# Editing a minibinder against CheY

The target is the chemotaxis response regulator CheY from Chitinophaga.

Target sequence: MIKSILLIDDDADEISILNEAVEMAGSDSTCDWAEGAEKAYGVLRITKPDLILLDYNMPGADGLMCLTEIKKKKELQHIPVIMYSTCINFDMQREAMIKGAFRCIQKPASVYDLVKELKYLFAEV

Starting minibinder: QKSLDELVEEYYPKVLELLEDGKIFDMRILNKYFNRINQYLRAHIDDEEEIQEIMSEVFDIMMREFYKKREEEEEEN

In silico complex, binder last:
């Protein structure tokens, strides 16, 4: 059961969208936001979310590098990490899966579509 | 500590069974097994480069068998 979600994304609009979608899905899940990888490492030293949504293409920090750093840590490696990007191709998907991502999701065009994706994720993890 | 060959032999038959049942055409099922192999490797291997090399080989094997199964179904009927 997913109770907490960490969004790692440098765009502040993304946390507002996620919060709205979680509410529309009828979920009690709380959402935390980390603006980039360095902030995410700080949050993860203190809390252990049930699910991480990680922006694949963050400026100044490679999303795949952040994924690798999370999966290197024994206390964090069990947490499913979903790579989350406006554009996902096969090579991006392959690299993420090799590095331990649970799955890759293309950022939906609407909040309604995000609600659908969240419902699938909640049932899957 | 298991070798690469031993890990592949443990999980590869499960993937083949799903391919023969036709279930592997749902990529979510394939990802589930791929994730279990990754979790197992990380519990037993500390070297990130070694883990990624194994996962790269496992991924390529699984995708090759996936496409091979699709070709066989198209040719049979």
């Amino acid at each position: 059961m997913i109770k907490s979600i960490l969004l790692i994304d440098d765009d502040a609009d993304e946390i507002s969208i996620l919060n709205e979608a979680v509410e529309m899905a009828g979920s009690d899940s709380t959402c935390d936001w980390a603006e980039g990888a360095e902030k995410a490492y700080g949050v993860l030293r203190i809390t252990k979310p049930d699910l991480i949504l990680l922006d694949y293409n963050m400026p100044g920090a490679d999303g795949l590098m952040c994924l690798t750093e999370i999966k290197k840590k024994k206390e964090l490696q069990h947490i499913p990490v979903i790579m989350y990007s406006t554009c996902i191709n096969f090579d991006m998907q392959r690299e993420a899966m090799i590095k331990g991502a649970f799955r890759c999701i293309q950022k939906p065009a609407s909040v309604y579509d995000l609600v659908k994706e969240l419902k699938y994720l909640f049932a899957e993890v | 500590q298991k070798s690469l060959d031993e890990l592949v032999e443990e999980y590869y038959p499960k993937v083949l069974e799903l391919l023969e049942d036709g279930k592997i055409f749902d990529m979510r099922i394939l990802n589930k097994y791929f994730n279990r192999i990754n979790q197992y490797l990380r519990a037993h291997i500390d070297d990130e480069e070694e883990i990624q090399e194994i996962m790269s080989e496992v991924f390529d094997i699984m995708m090759r068998e996936f496409y091979k199964k699709r070709e066989e179904e198209e040719e049979e009927n």

All structures and outcomes here are computed rather than measured, so real binding may differ.

## N35D, I45L and D60Y

Do N35D, I45L and D60Y weaken predicted binding? Yes, severely, so the starting design remains the parent, the one that receives the next edits.

In the parent, N35 on helix 2 hydrogen-bonds to the backbone of target F102, and D60 on helix 3 forms a salt bridge with target R94. Loop residue I45 makes no lasting contact. The variant cannot be placed reliably, so blaming the loss of those polar links is an inference.

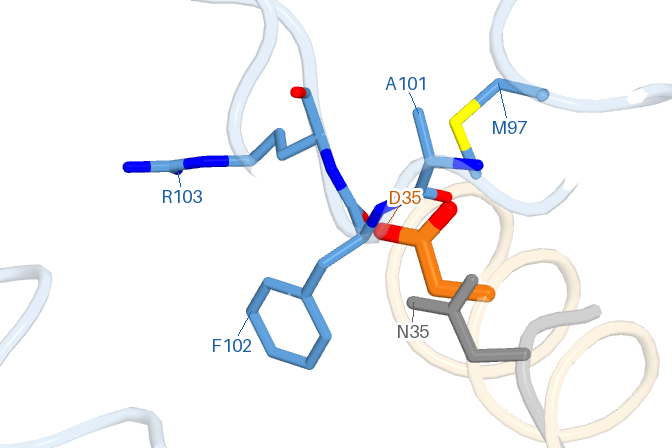
N35D overlaid on the parent's pose, with the old side chain gray, the new one orange, and target M97, A101, F102 and R103 blue. Dashes in these pictures mark polar contacts in a single prediction; the text follows the consensus of the predictions, so the two can differ.

## R28W, F59H and D60N

With R28W, F59H and D60N, would the modelled complex be more or less stable? Less stable, and the edits are dropped.

On helix 2, W28 lies against target R103 and Y120, removing a like-charge pairing with R103. On helix 3, H59 hydrogen-bonds to target R94 but gives up target F90 and M97, while N60 reduces the salt bridge to a hydrogen bond. Binder S56 also leaves target I98. These losses may outweigh the new packing.

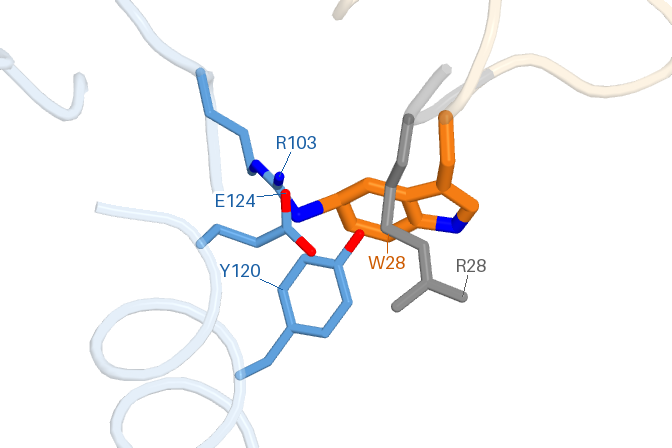
R28W beside target R103, Y120 and E124.

## N31L, R42Q and D60N

Which is predicted to bind more strongly, the parent or the design with N31L, R42Q and D60N? The parent, which stays.

L31 on helix 2 adds packing against target R103. Further along that helix, Q42 loses arginine's hydrogen bonds to the backbone of target K71 and K99, perhaps for lack of reach. Binder E48 and Q52 lose packing too, and N60 again gives up the salt bridge.

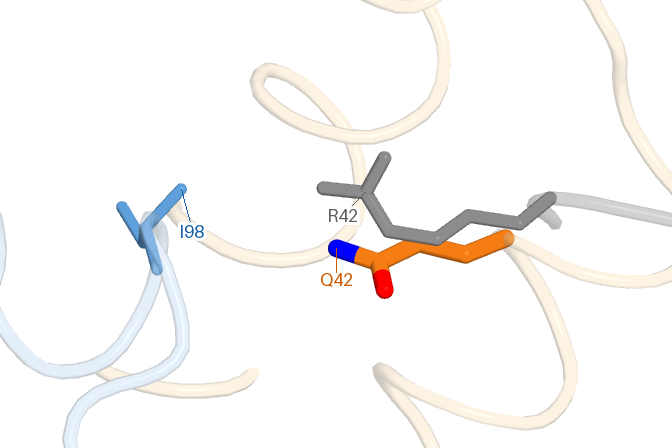
R42Q near target I98, with the parent overlaid on the new pose.

## R42L, Q52G and D60F

Do R42L, Q52G and D60F tighten or loosen the modelled complex? They loosen it greatly and are discarded.

No dependable binding arrangement emerges. Leucine cannot make R42's side-chain hydrogen bonds, phenylalanine cannot make D60's salt bridge, and glycine removes the helix 3 side chain that rests on target I98 and K99. Any of these could contribute.

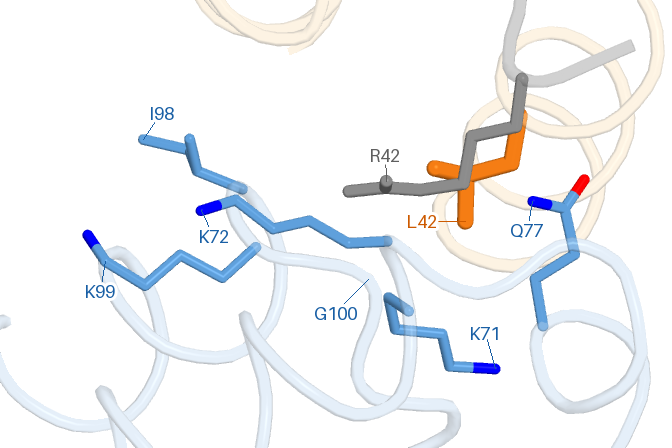
R42L on the parent's pose, near target K71, Q77 and K99.

## E48R

Is E48R a gain, a loss or neutral for predicted binding? A large loss, so glutamate stays.

In the parent, E48 on helix 3 sits against target T68 and K72. The variant has no trustworthy placement, but a likely explanation is that it brings positive charge to a patch already rich in lysines.

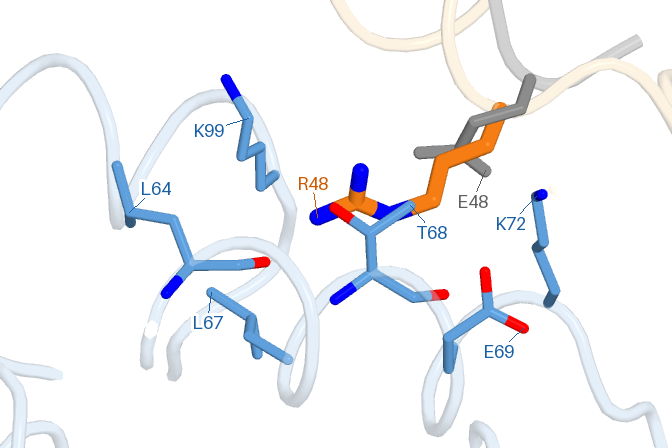
E48R on the parent's pose, near target T68, K72 and K99.

## R42D, Q52Y and S56Q

Are R42D, Q52Y and S56Q expected to weaken binding? Yes, by a lot, and none is kept.

The binder's position becomes uncertain. Aspartate cannot donate the hydrogen bonds that R42 offers the target backbone. The larger side chains at binder positions 52 and 56 may also crowd target I98, which both original residues touch.

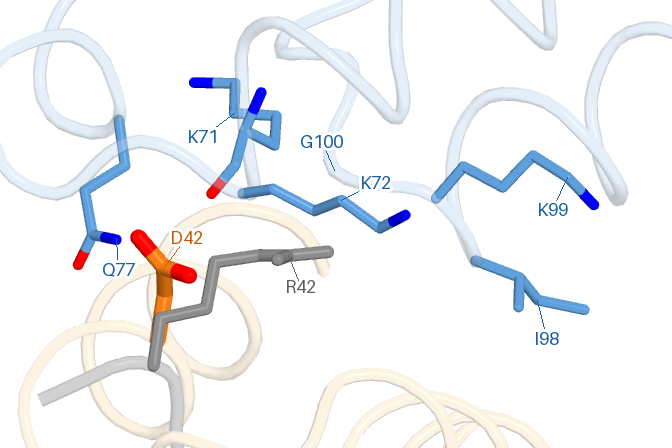
R42D on the parent's pose, near target K71, K72 and K99.

## F59Y

If F59Y went into the binder, would the computed complex be more or less stable? More stable, and this design becomes the parent.

F59 lies against target F90, R94 and M97, and tyrosine keeps R94 and M97. Its hydroxyl may suit the partly polar surroundings, but no new hydrogen bond appears, and the contacts do not explain the gain.

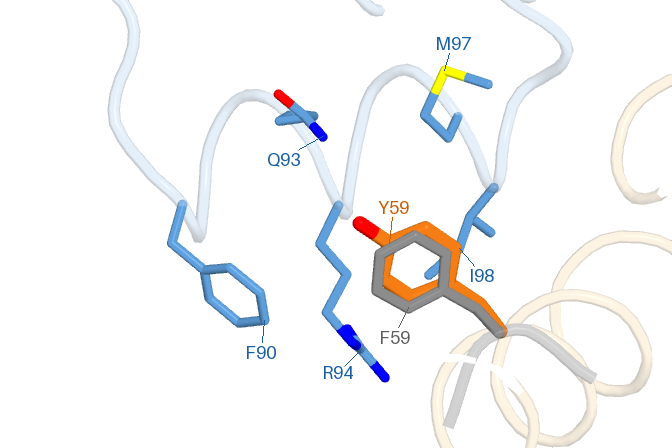
F59Y among target F90, R94, M97 and I98.

## R42Y

How does R42Y rank against the new parent? The parent is predicted to bind more strongly, so arginine stays.

Tyrosine rests against target K71 and Q77 but loses the hydrogen bonds to the backbone of target K71 and K99. This single edit suggests that packing cannot replace what arginine's long, hydrogen-donating side chain provides.

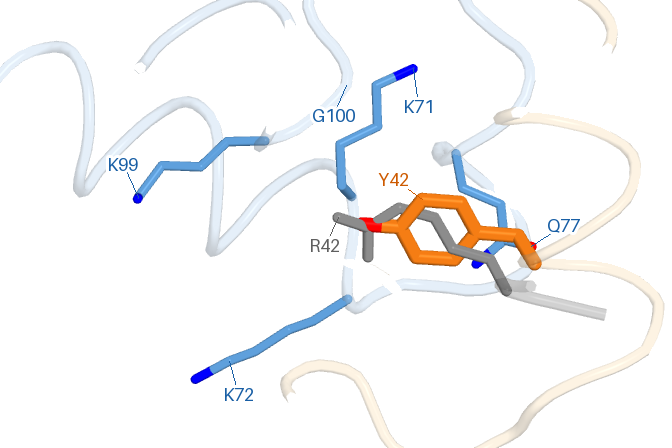
R42Y beside target K71, Q77 and K99.

## E48D, M55L and S56L

In the model, do E48D, M55L and S56L tighten or loosen the complex? They loosen it sharply, and the parent stands.

All three sit on helix 3, and the variant finds no convincing fit. Aspartate keeps E48's charge but shortens its reach, L55 reshapes a contact with target I98, and L56 cannot make serine's hydrogen bond to target R94. This design cannot separate their effects.

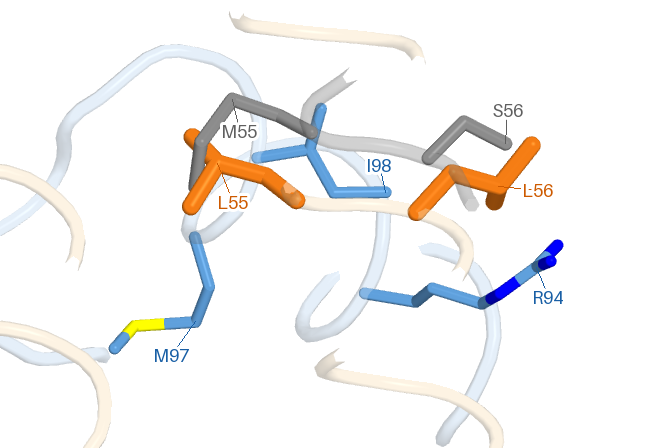
S56L and M55L near target R94, M97 and I98.

## R28K, E48K and Q52F

Do R28K, E48K and Q52F amount to a gain, a loss or no change? A large predicted loss, so they are dropped.

The parent's R28 touches target Y120, and its Q52 touches target I98 and K99, but the variant's contacts cannot be read reliably. E48K repeats the charge reversal near target K72, making it a plausible suspect.

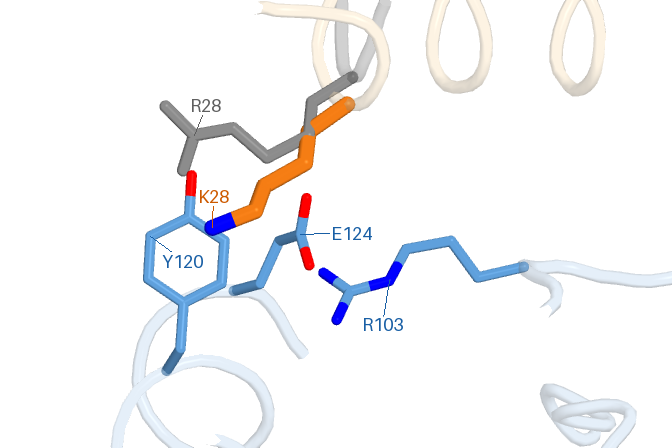
R28K near target R103, Y120 and E124.

## N35Q, D46A and Y59I

Do N35Q, D46A and Y59I weaken computed binding? Yes, and the parent is retained.

Q35 loses the hydrogen bond to target F102 and only grazes that residue. In the binder's loop, A46 loses a faint contact with target K74. I59 trades target R94 for I98, while binder M63 gains target F90 and binder F34 leaves target I98.

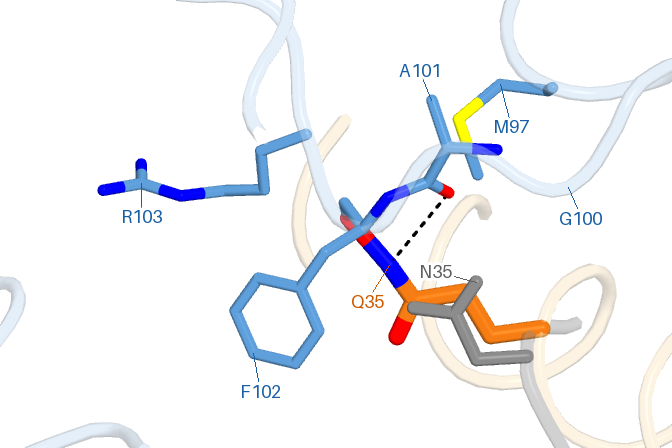
N35Q beside target A101, F102 and R103.

## K32R

Would K32R make the predicted complex more or less stable? About equally stable, so the parent is unchanged.

K32 on helix 2 only brushes target E124, and arginine makes no persistent contact. A swap that preserves charge at the edge of the interface probably has little to alter.

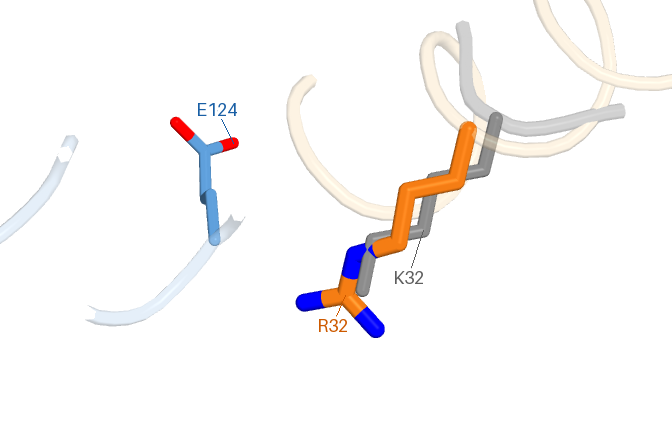
K32R near target E124.

## R28L, F34Y and N35I

Which binds more strongly in the model, the parent or the design with R28L, F34Y and N35I? The parent, so these helix 2 edits are dropped.

L28 leaves target Y120 and only skims target R103 and E124. Y34 keeps target M97 but loses I98, and I35 touches target F102 without the hydrogen bond. Each edit gives something up, so none can be singled out.

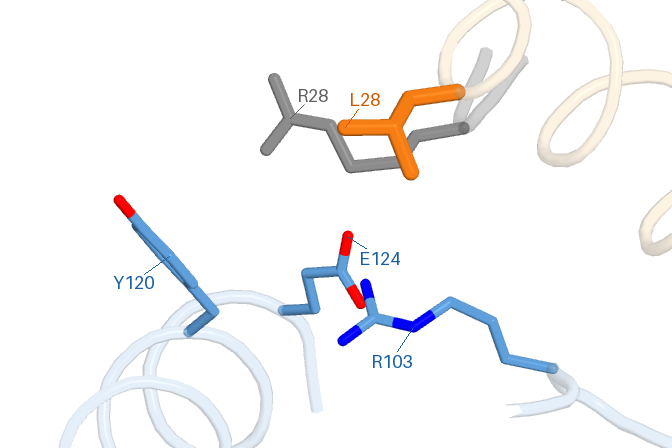
R28L near target R103, Y120 and E124.

## S56V

Does S56V tighten or loosen the modelled complex? It loosens it, and serine stays.

Valine still sits against target I98, but it has no hydroxyl to bond with target R94. That polar link seems to be worth more here than extra hydrophobic surface.

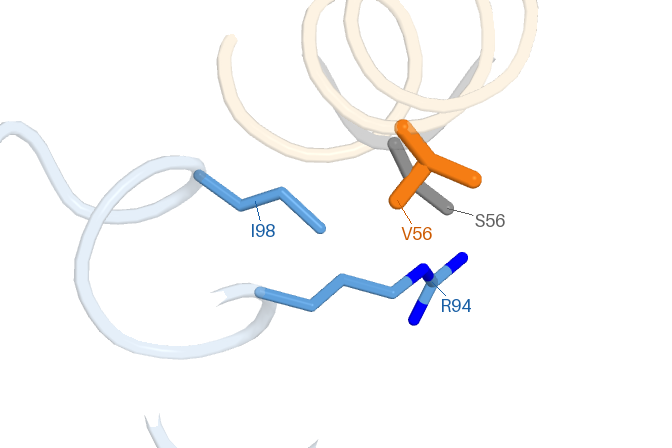
S56V beside target R94 and I98.

## Y59I

Is Y59I alone a gain, a loss or neutral? It is about neutral for predicted binding, and the parent keeps tyrosine.

I59 holds on to target M97 and swaps R94 for I98. Binder F34 loses target I98, but binder M63 and R42 pick up target F90 and Q77, respectively, perhaps compensating. The earlier loss with N35Q and D46A therefore probably involves one or both of those edits.

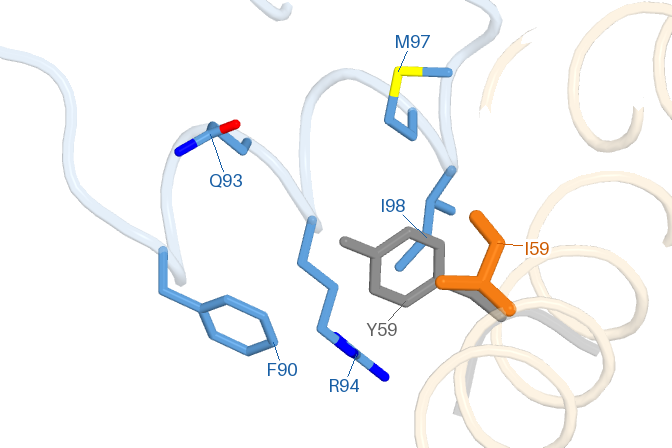
Y59I among target F90, R94, M97 and I98.

## R42K, M55Y and D60E

Do R42K, M55Y and D60E weaken predicted binding? Yes, greatly, and none carries forward.

The binder has no well-defined placement, even though its charges are preserved. Lysine may not reproduce R42's hydrogen-bond geometry, glutamate may misalign the salt bridge with target R94, or Y55 may crowd target I98.

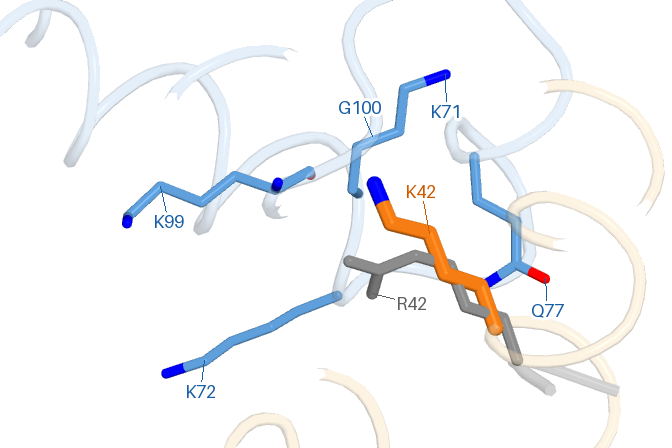
R42K on the parent's pose, near target K71, Q77 and K99.

## L4P, N35V and M63H

With L4P, N35V and M63H, would the computed complex be more or less stable? More stable, and all three join F59Y in the parent.

Binder positions 4 on helix 1 and 63 on helix 3 make no lasting target contact before or after. V35 stays against target F102 without the hydrogen bond, while binder N38 gains hydrogen bonds to the backbone of target M97 and I98. Helix 2 may be seating better, though no single edit can take the credit.

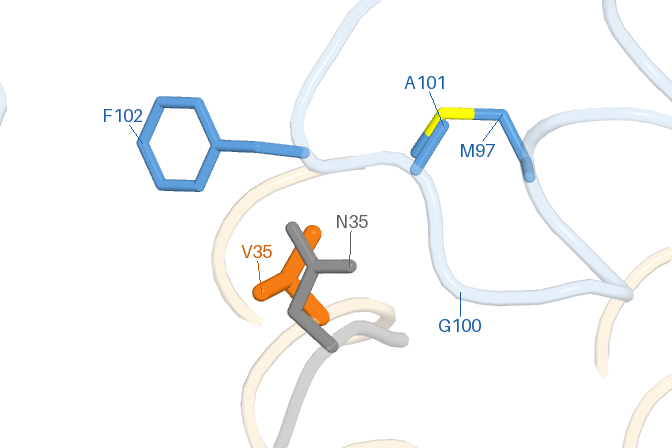
N35V beside target M97, A101 and F102.

## N31D, M55L and E65R

How does the design with N31D, M55L and E65R rank against the parent? The variant is predicted to bind more strongly, and its edits are kept.

D31 still touches target M97, L55 has a lighter contact with target I98, and position 65 on helix 3 stays out of the interface. The gains appear elsewhere: binder R28 forms a salt bridge with target E124, and binder Q52 hydrogen-bonds to target K99. Aspartate may suit the nearby target R103, but its effect is not isolated.

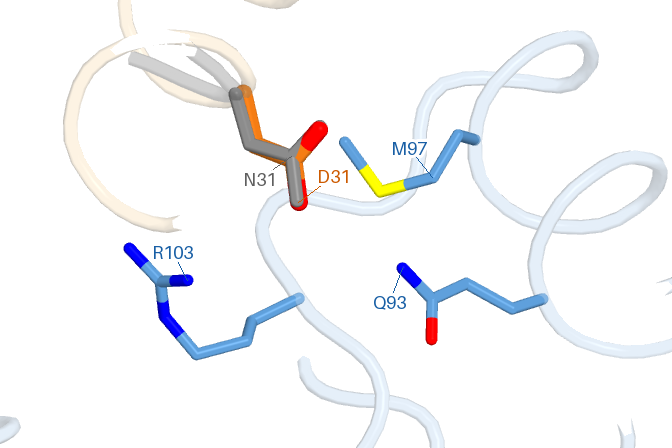
N31D near target Q93, M97 and R103.

## The resulting binder

The best design carries L4P, N31D, N35V, M55L, F59Y, M63H and E65R. Its predicted binding is far better than the starting design's, and its interface is modelled with confidence.

Final sequence: QKSPDELVEEYYPKVLELLEDGKIFDMRILDKYFVRINQYLRAHIDDEEEIQEILSEVYDIMHRRFYKKREEEEEEN

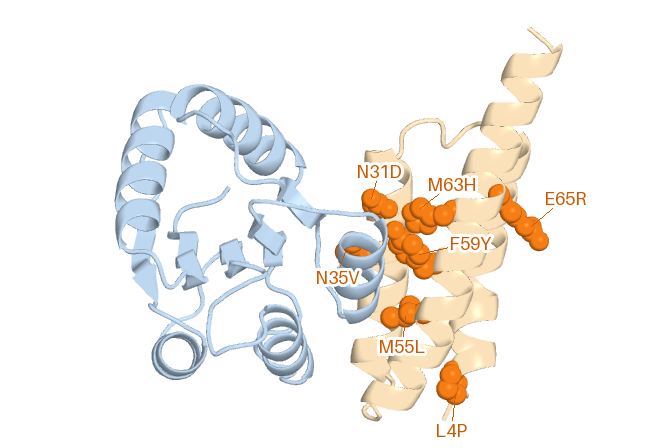
The final complex, with the target pale blue, the binder pale orange and the changed side chains as orange spheres.

## What CheY wants from a binder

The predictions favor hydrophobic contact from binder helices 2 and 3: F34 against target M97 and I98, V35 against target F102, and Y59 against target R94 and M97. Isoleucine does about as well at 59, and position 35 can do without its hydrogen bond.

Around that center, they favor well-placed polar side chains. Binder N38 and R42 hydrogen-bond to the target backbone from M97 to K99, and binder Q52 bonds to target K99. Binder S56 and D60 hold target R94. The binder's acidic D46 and E48 meet target K74 and K72, while its R28 pairs with target E117 and E124.

The clearest things to avoid, each seen as a single edit, are a positive arginine at 48, tyrosine in place of R42 and valine in place of S56. Every design that replaces Q52 or D60 also fares worse, though always alongside other edits, so the predictions favor keeping those residues with less certainty.